User: The target is a bacterial macro domain-containing protein, and the site is a mostly helical patch on its surface. The binder is a 63-residue minibinder.

Target: MIKYIKNGNIFTLDGTNSYAHGCNCAGAMGKGIALQFRSKYPDMYKQYKKLCIDGQFILGDVFEYRSGNERIYNLGTQKTWRTHADLVAIKKAIGKMLILASQSNVKSIALPKIGAGLGGLNWDDVKSAIEEVAASFPDIELIIVENYSE

Starting binder: QFFSFYGKNPEKILKKLVRLLAEGRISDILKLVFDNSKDPKEMIFLLKPFQEAKKILKKLKKK

A model of the two together, with the target as the first chain:
């Protein structure tokens, strides 16, 4: 099931320590909330960049990073930082993330708007795509924070 | 054209998913579910057999 929060900080939400965000496949986390993820998890960024350089993180992929009790799902949603996000890639990455989460007994995942804004997609289209995939995982709550605020 | 996507035998896909789950081979599950996705709608249909395979394995481990 999906919960929408209009404004908030995904990193401080009660009841979850698992997070997801959209990533390009070129190895940059330099703008928007991606910069927050890079700053908070520098070792994750190093590994993500290596996967991109080695051609092992492409559209539709998920790179799962574990830090203590936290899990970060890095979703391959656009080819480069200059391209639009890809709706098919979003569906695949969300589906892969939910399978991984199901097998890890993760019960909730917090994420921002994926693919909208800098990604160039219409949020209603992305929202519908996420809802369609998430319908197969009723035991996992997605907490979508539509506008990040400190 | 569902039957051609499911490889002509949906019971074989379900049995394969149960085996992969029991063996903890999550990467192979991701390939099976998403590598056969010529169309995003076809991917959604494979999520149902995945959930059924989990249910089967849970019953086998129970008691």
């Amino acid at each position: 099931m999906i919960k929408y929060i209009k404004n908030g900080n995904i990193f401080t939400l009660d009841g979850t320590n698992s997070y997801a965000h959209g990533c390009n496949c070129a190895g940059a986390m330099g703008k928007g909330i991606a910069l927050q993820f890079r700053s908070k998890y520098p070792d994750m960024y190093k590994q993500y960049k290596k996967l991109c350089i080695d051609g092992q993180f492409i559209l539709g992929d998920v790179f799962e990073y574990r830090s203590g009790n936290e899990r970060i799902y890095n979703l391959g949603t656009q080819k480069t930082w200059r391209t639009h996000a890809d709706l098919v890639a979003i569906k695949k990455a969300i589906g892969k993330m939910l399978i991984l989460a199901s097998q890890s007994n993760v019960k909730s995942i917090a994420l921002p708007k994926i693919g909208a804004g800098l990604g160039g997609l219409n949020w209603d289209d992305v929202k519908s795509a996420i809802e369609e995939v998430a319908a197969s995982f009723p035991d996992i709550e997605l907490i979508i924070v539509e506008n990040y605020s400190e | 054209q569902f039957f051609s996507f499911y490889g002509k035998n949906p019971e074989k896909i379900l049995k394969k998913l149960v085996r992969l789950l029991a063996e903890g081979r999550i990467s192979d599950i991701l390939k099976l579910v998403f590598d056969n996705s010529k169309d995003p709608k076809e991917m959604i249909f494979l999520l149902k057999p995945f959930q059924e395979a989990k249910k089967i394995l849970k019953k086998l481990k129970k008691k």

How do they fit together?

Reply: All structures and changes in binding here are computed, not measured. On binder helix 2, I26 meets target Q103, while L30 and F34 cover target K96 and I99. Along binder helix 3, P40 rests on target V88, M43 on K91 and K92, I44 on E132 and V133, L47 on S136 and F137, and F50 on I99 and F137. Binder Q51 hydrogen-bonds to the target's S136 backbone, and binder K54 to target S102.

User: Would you expect the binder replacements I29M/M43F to destabilise the complex?

Reply: Yes, it is likely greatly destabilised. Binder I29 only grazes target I99, while M43 lies against target K91 and K92. The candidate has no reliable pose. A rigid ring may not fit where flexible methionine does, though either replacement could be responsible.

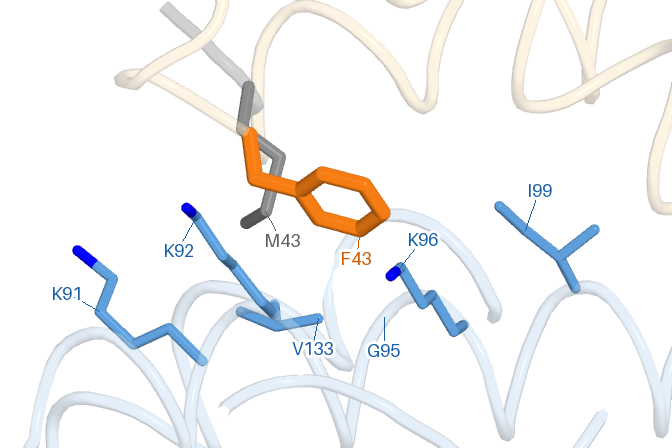
M43F is shown with target residues including K91 and K92, with the old side chain gray, the new one orange and target residues blue. In every panel, a dashed line is a polar contact in that particular model; the description keeps to bonds found in a majority of the models.

User: Would L21T/Q51R be a gain or a loss for binding?

Reply: A large predicted loss against the start, with no convincing placement. Binder L21 only brushes target Q103, but threonine could weaken helix 1. Arginine may be too long to keep Q51's bond to the target backbone.

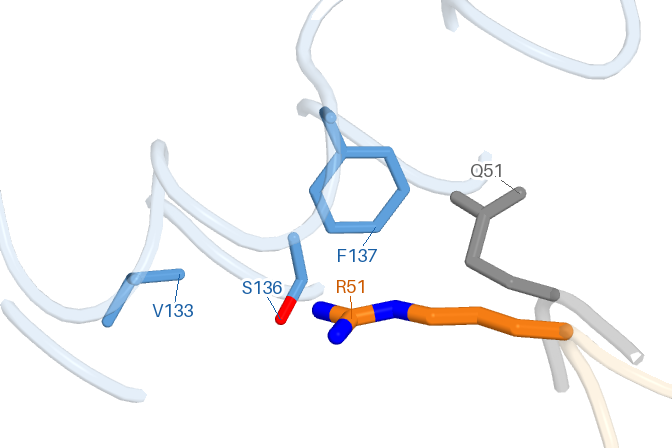
Q51R is overlaid on the earlier pose beside target V133, S136 and F137.

User: Does I44M/L47Y hurt binding?

Reply: Yes, it is predicted to, so the start remains the running best. Binder M44 keeps isoleucine's partners, and Y47 adds target G95 and V133 to leucine's, but binder M43 loses target K91. The larger ring may gain its reach at the expense of neighbouring packing.

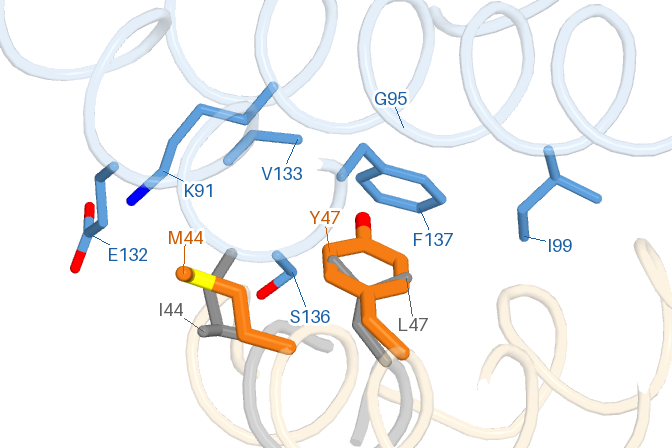
I44M/L47Y appears with target residues including G95, E132, V133, S136 and F137.

User: Does F34H/K54R reduce affinity?

Reply: Yes, predicted affinity falls sharply, and the binder's position becomes uncertain. Binder F34 covers target G95, K96 and I99, a surface that smaller, more polar histidine may suit poorly. Arginine keeps K54's charge but perhaps not its bond to target S102.

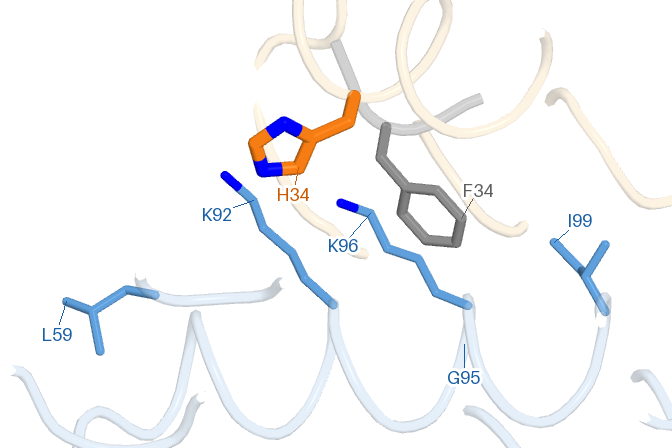
F34H is drawn with target residues including G95, K96 and I99.

User: Is L30E/F34L a weaker or stronger partner?

Reply: Much weaker, the prediction suggests, with no dependable binding arrangement. Binder L30 sits against target K96, I99 and L100, so glutamate probably puts a charge against nonpolar surface, despite the nearby lysine. Leucine at 34 also gives up the broad aromatic face.

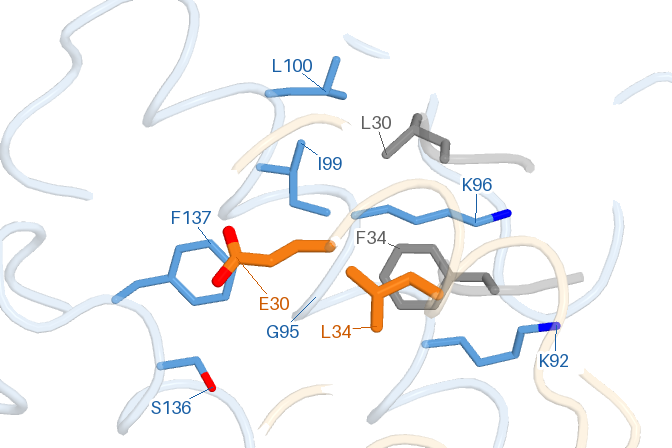
L30E/F34L is shown with target residues including G95, K96, I99 and L100.

User: Would you expect S37E/F50M to destabilise the complex?

Reply: Yes, likely severely, and no clear pose emerges. Binder S37, in a loop, hardly reaches target K92, whereas F50 nestles against target I99 and F137. Losing that ring is a plausible cause, though the replacements are not separated.

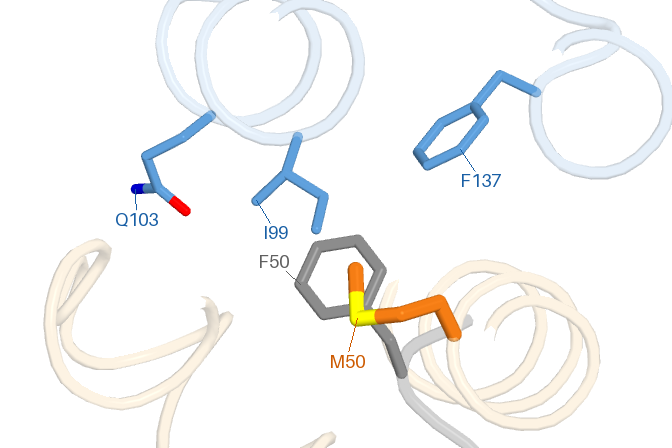
F50M appears beside target I99, Q103 and F137.

User: Would P40T/F50Y be a gain or a loss?

Reply: A predicted gain, making this the running best. Binder T40 keeps proline's contact with target V88 and adds packing and a hydrogen bond to target K91. Y50 keeps the ring against target I99 and F137 while hydrogen-bonding to Q103. Each seems to add a polar partner without sacrificing packing, so neither earns sole credit.

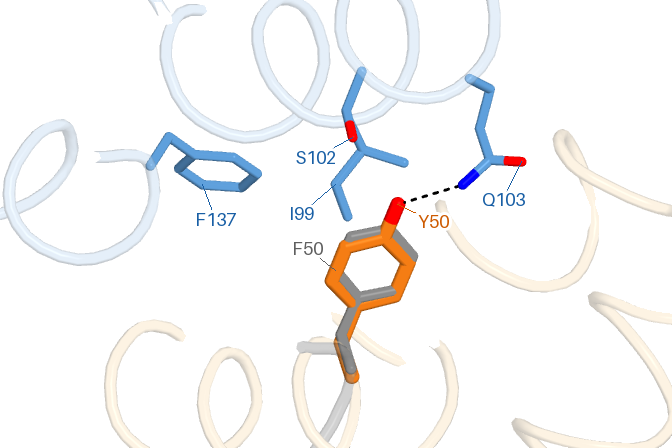
F50Y is drawn with target I99, S102, Q103 and F137.

User: On that background, does T40P/L47K hurt binding?

Reply: Yes, modelled binding suffers badly, and the binder cannot be placed reliably. Proline removes the hydroxyl available to target K91. Lysine brings a charge where binder L47 lies against target S136 and F137, probably a costly place to bury one.

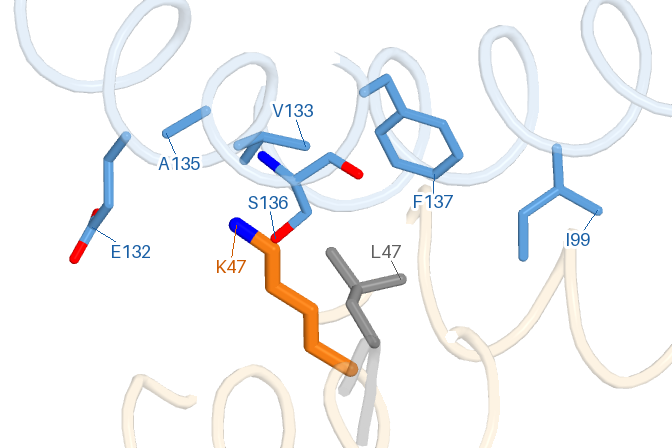
L47K is overlaid on the earlier pose near target residues including V133, S136 and F137.

User: Does L21T/I29L reduce affinity?

Reply: Yes, computed affinity decreases. These binder positions lose their faint contacts with target Q103 and I99, and the pose shifts. Binder F34 gains target L100 and T40 gains target G95 and V133, but binder L30 leaves target K96, I99 and L100. The original residues may help hold helix 2 in place.

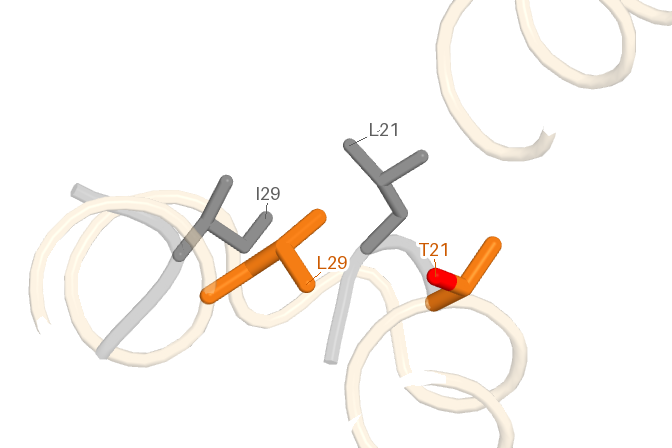
L21T/I29L is shown with the old binder overlaid on the new pose and no target residue near enough to draw.

User: Is K31S/K63Q a weaker or stronger partner?

Reply: Stronger, by prediction, and it becomes the running best, retaining P40T/F50Y. Neither position, in binder helix 2 or at the chain's end, touches the target steadily before or after. Binder T40 even loses its hydrogen bond to target K91. The contacts do not explain this gain.

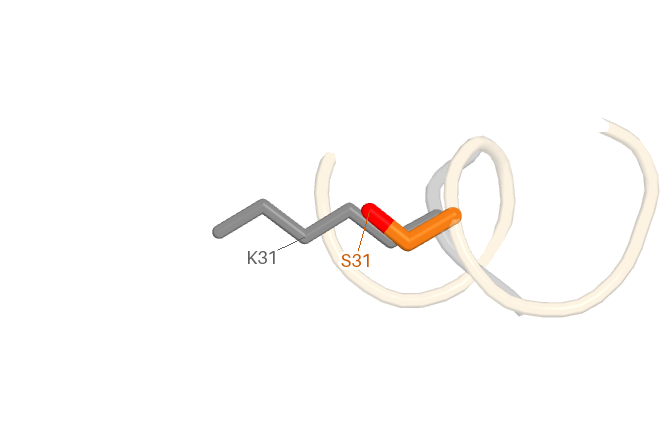
K31S is shown with no target residue close enough to draw.

User: Would you expect L47I/I56T to destabilise the complex?

Reply: Yes, it is likely less stable than the running best. Binder I47 still meets target S136 and F137, and position 56 stays off the interface. Binder T40 regains its bond to target K91, but Y50 loses target F137. Isoleucine's branching near the backbone may disturb the neighbouring ring, or T56 may weaken the helix.

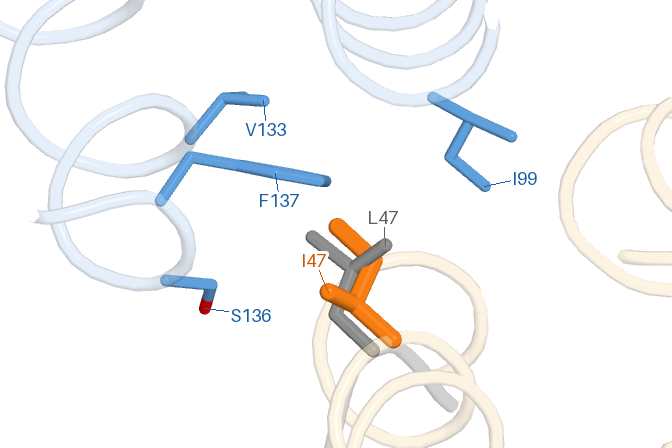
L47I appears with target I99, V133, S136 and F137.

User: Would P10A/D39S be a gain or a loss?

Reply: A predicted loss. Neither binder position, in helix 1 or the loop before helix 3, has a lasting target contact in either form. Elsewhere, binder N36 gains a hydrogen bond to target K92, but binder D35 loses the running best's salt bridge to target K96, and M43 loses target K91. The effect looks indirect, perhaps through the loop's shape.

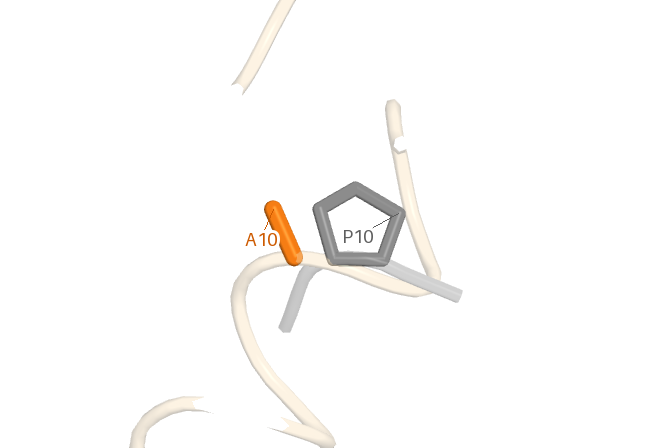
P10A is shown with no target residue within drawing range.

User: Does I44Y/Q51M hurt binding?

Reply: Yes, the predicted damage is large. Binder I44 fits against target E132 and V133, whereas Y44 only skims E132 and S136, suggesting the ring is too bulky. M51 touches target F137 but lacks glutamine's bond to the S136 backbone. Binder L47 also loses target S136.

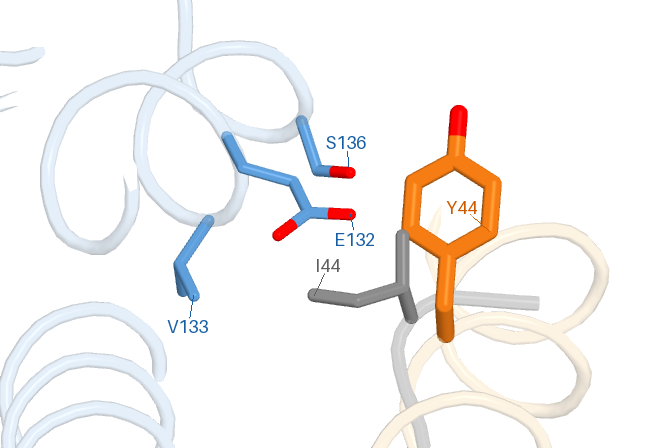
I44Y is drawn beside target E132, V133 and S136.

User: Does T40R/Y50S reduce affinity?

Reply: Yes, expected affinity drops steeply, with no trustworthy pose. Arginine replaces compact threonine beside target V88 and K91, risking crowding and charge repulsion. Serine keeps a hydroxyl at binder position 50 but is probably too short to cover target I99 and F137 or reach Q103.

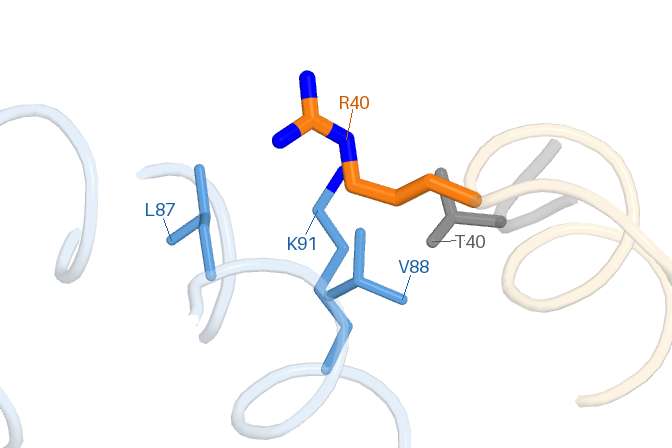
T40R is overlaid on the earlier pose beside target L87, V88 and K91.

User: Is S31Q/T40P a weaker or stronger partner?

Reply: Far weaker, as modelled. Binder position 31 still has no steady target partner, while P40 keeps target V88 but loses threonine's packing against K91. That suggests threonine matters even with Y50 present, although S31Q may share the blame.

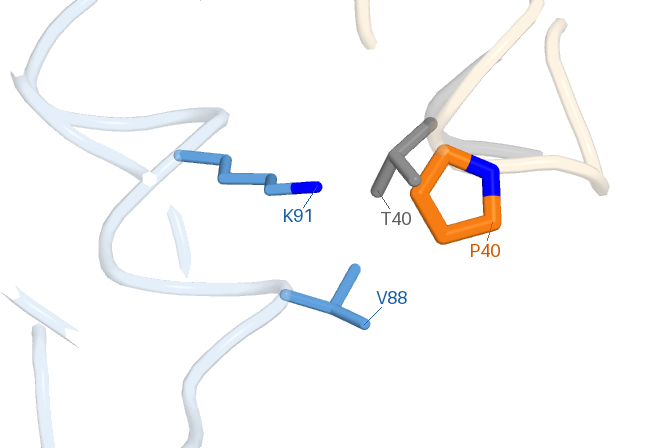
T40P appears with target V88 and K91.

User: Would you expect Y50L/Q51F to destabilise the complex?

Reply: Yes, likely by a wide margin, leaving the pose unresolved. Neither new side chain can supply the hydrogen bonds to target Q103 and the S136 backbone, and leucine removes the ring beside target F137. Hydrophobicity alone seems insufficient here.

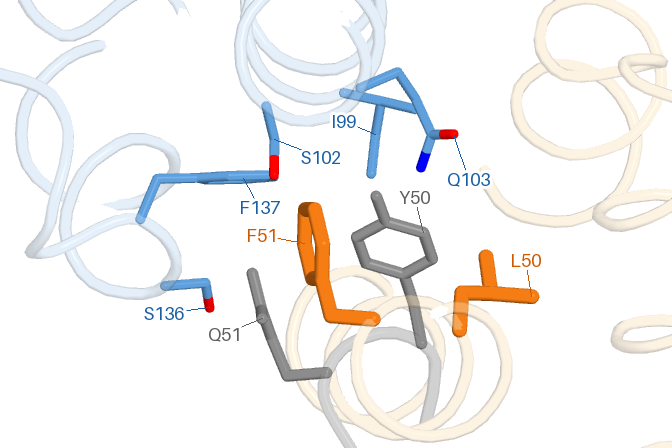
Y50L/Q51F is shown with target I99, S102, Q103, S136 and F137.

User: Would F34W/M43R be a gain or a loss?

Reply: A large predicted loss, again without a credible pose. Tryptophan may be too big for binder F34's place over target G95, K96 and I99. Arginine adds positive charge where binder M43 lies along target K91 and K92, inviting repulsion.

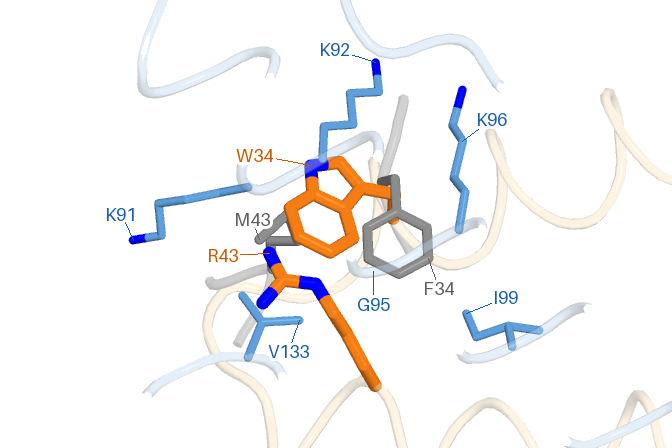
F34W/M43R is drawn with target residues including K91, K92, G95, K96 and I99.

User: Which design is best overall, and what does this target want?

Reply: The best carries K31S/P40T/F50Y/K63Q. It is predicted to bind far better than the start, with a confidently modelled interface.

Final binder: QFFSFYGKNPEKILKKLVRLLAEGRISDILSLVFDNSKDTKEMIFLLKPYQEAKKILKKLKKQ

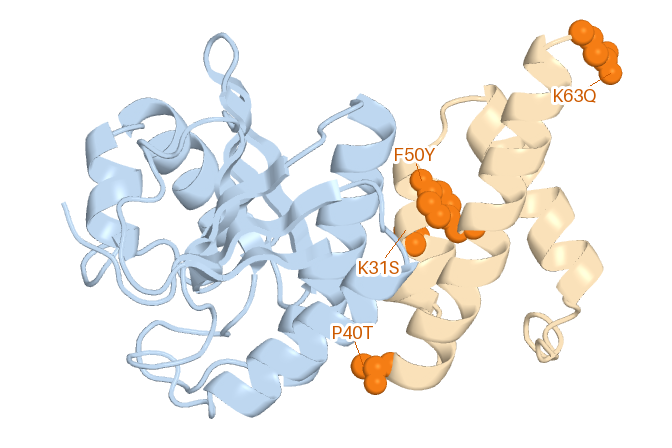
The whole complex shows the target in pale blue and the binder in pale orange, with side chains that differ from the start as orange spheres.

The predictions favour a closely fitted nonpolar face on binder helices 2 and 3: L30 and F34 over target K96 and I99, flexible M43 along target K91 and K92, I44 against target E132 and V133, and L47 against target S136 and F137.

Around that face, they favour small, polar T40 by target V88 and K91, and Y50, which combines ring packing with a hydrogen bond to target Q103. The best design also holds binder I26 against target Q103, D35 in a salt bridge with target K96, and Q51 and K54 as hydrogen-bond donors to target S136 and S102.

They disfavour candidates that put charge at binder positions 30, 43 or 47, add rings at 43, 44 or 47, replace F34 or Q51, or remove the ring at 50. Positions away from the interface can also shift predicted binding either way. Because the replacements come in pairs, each single-position preference remains an inference.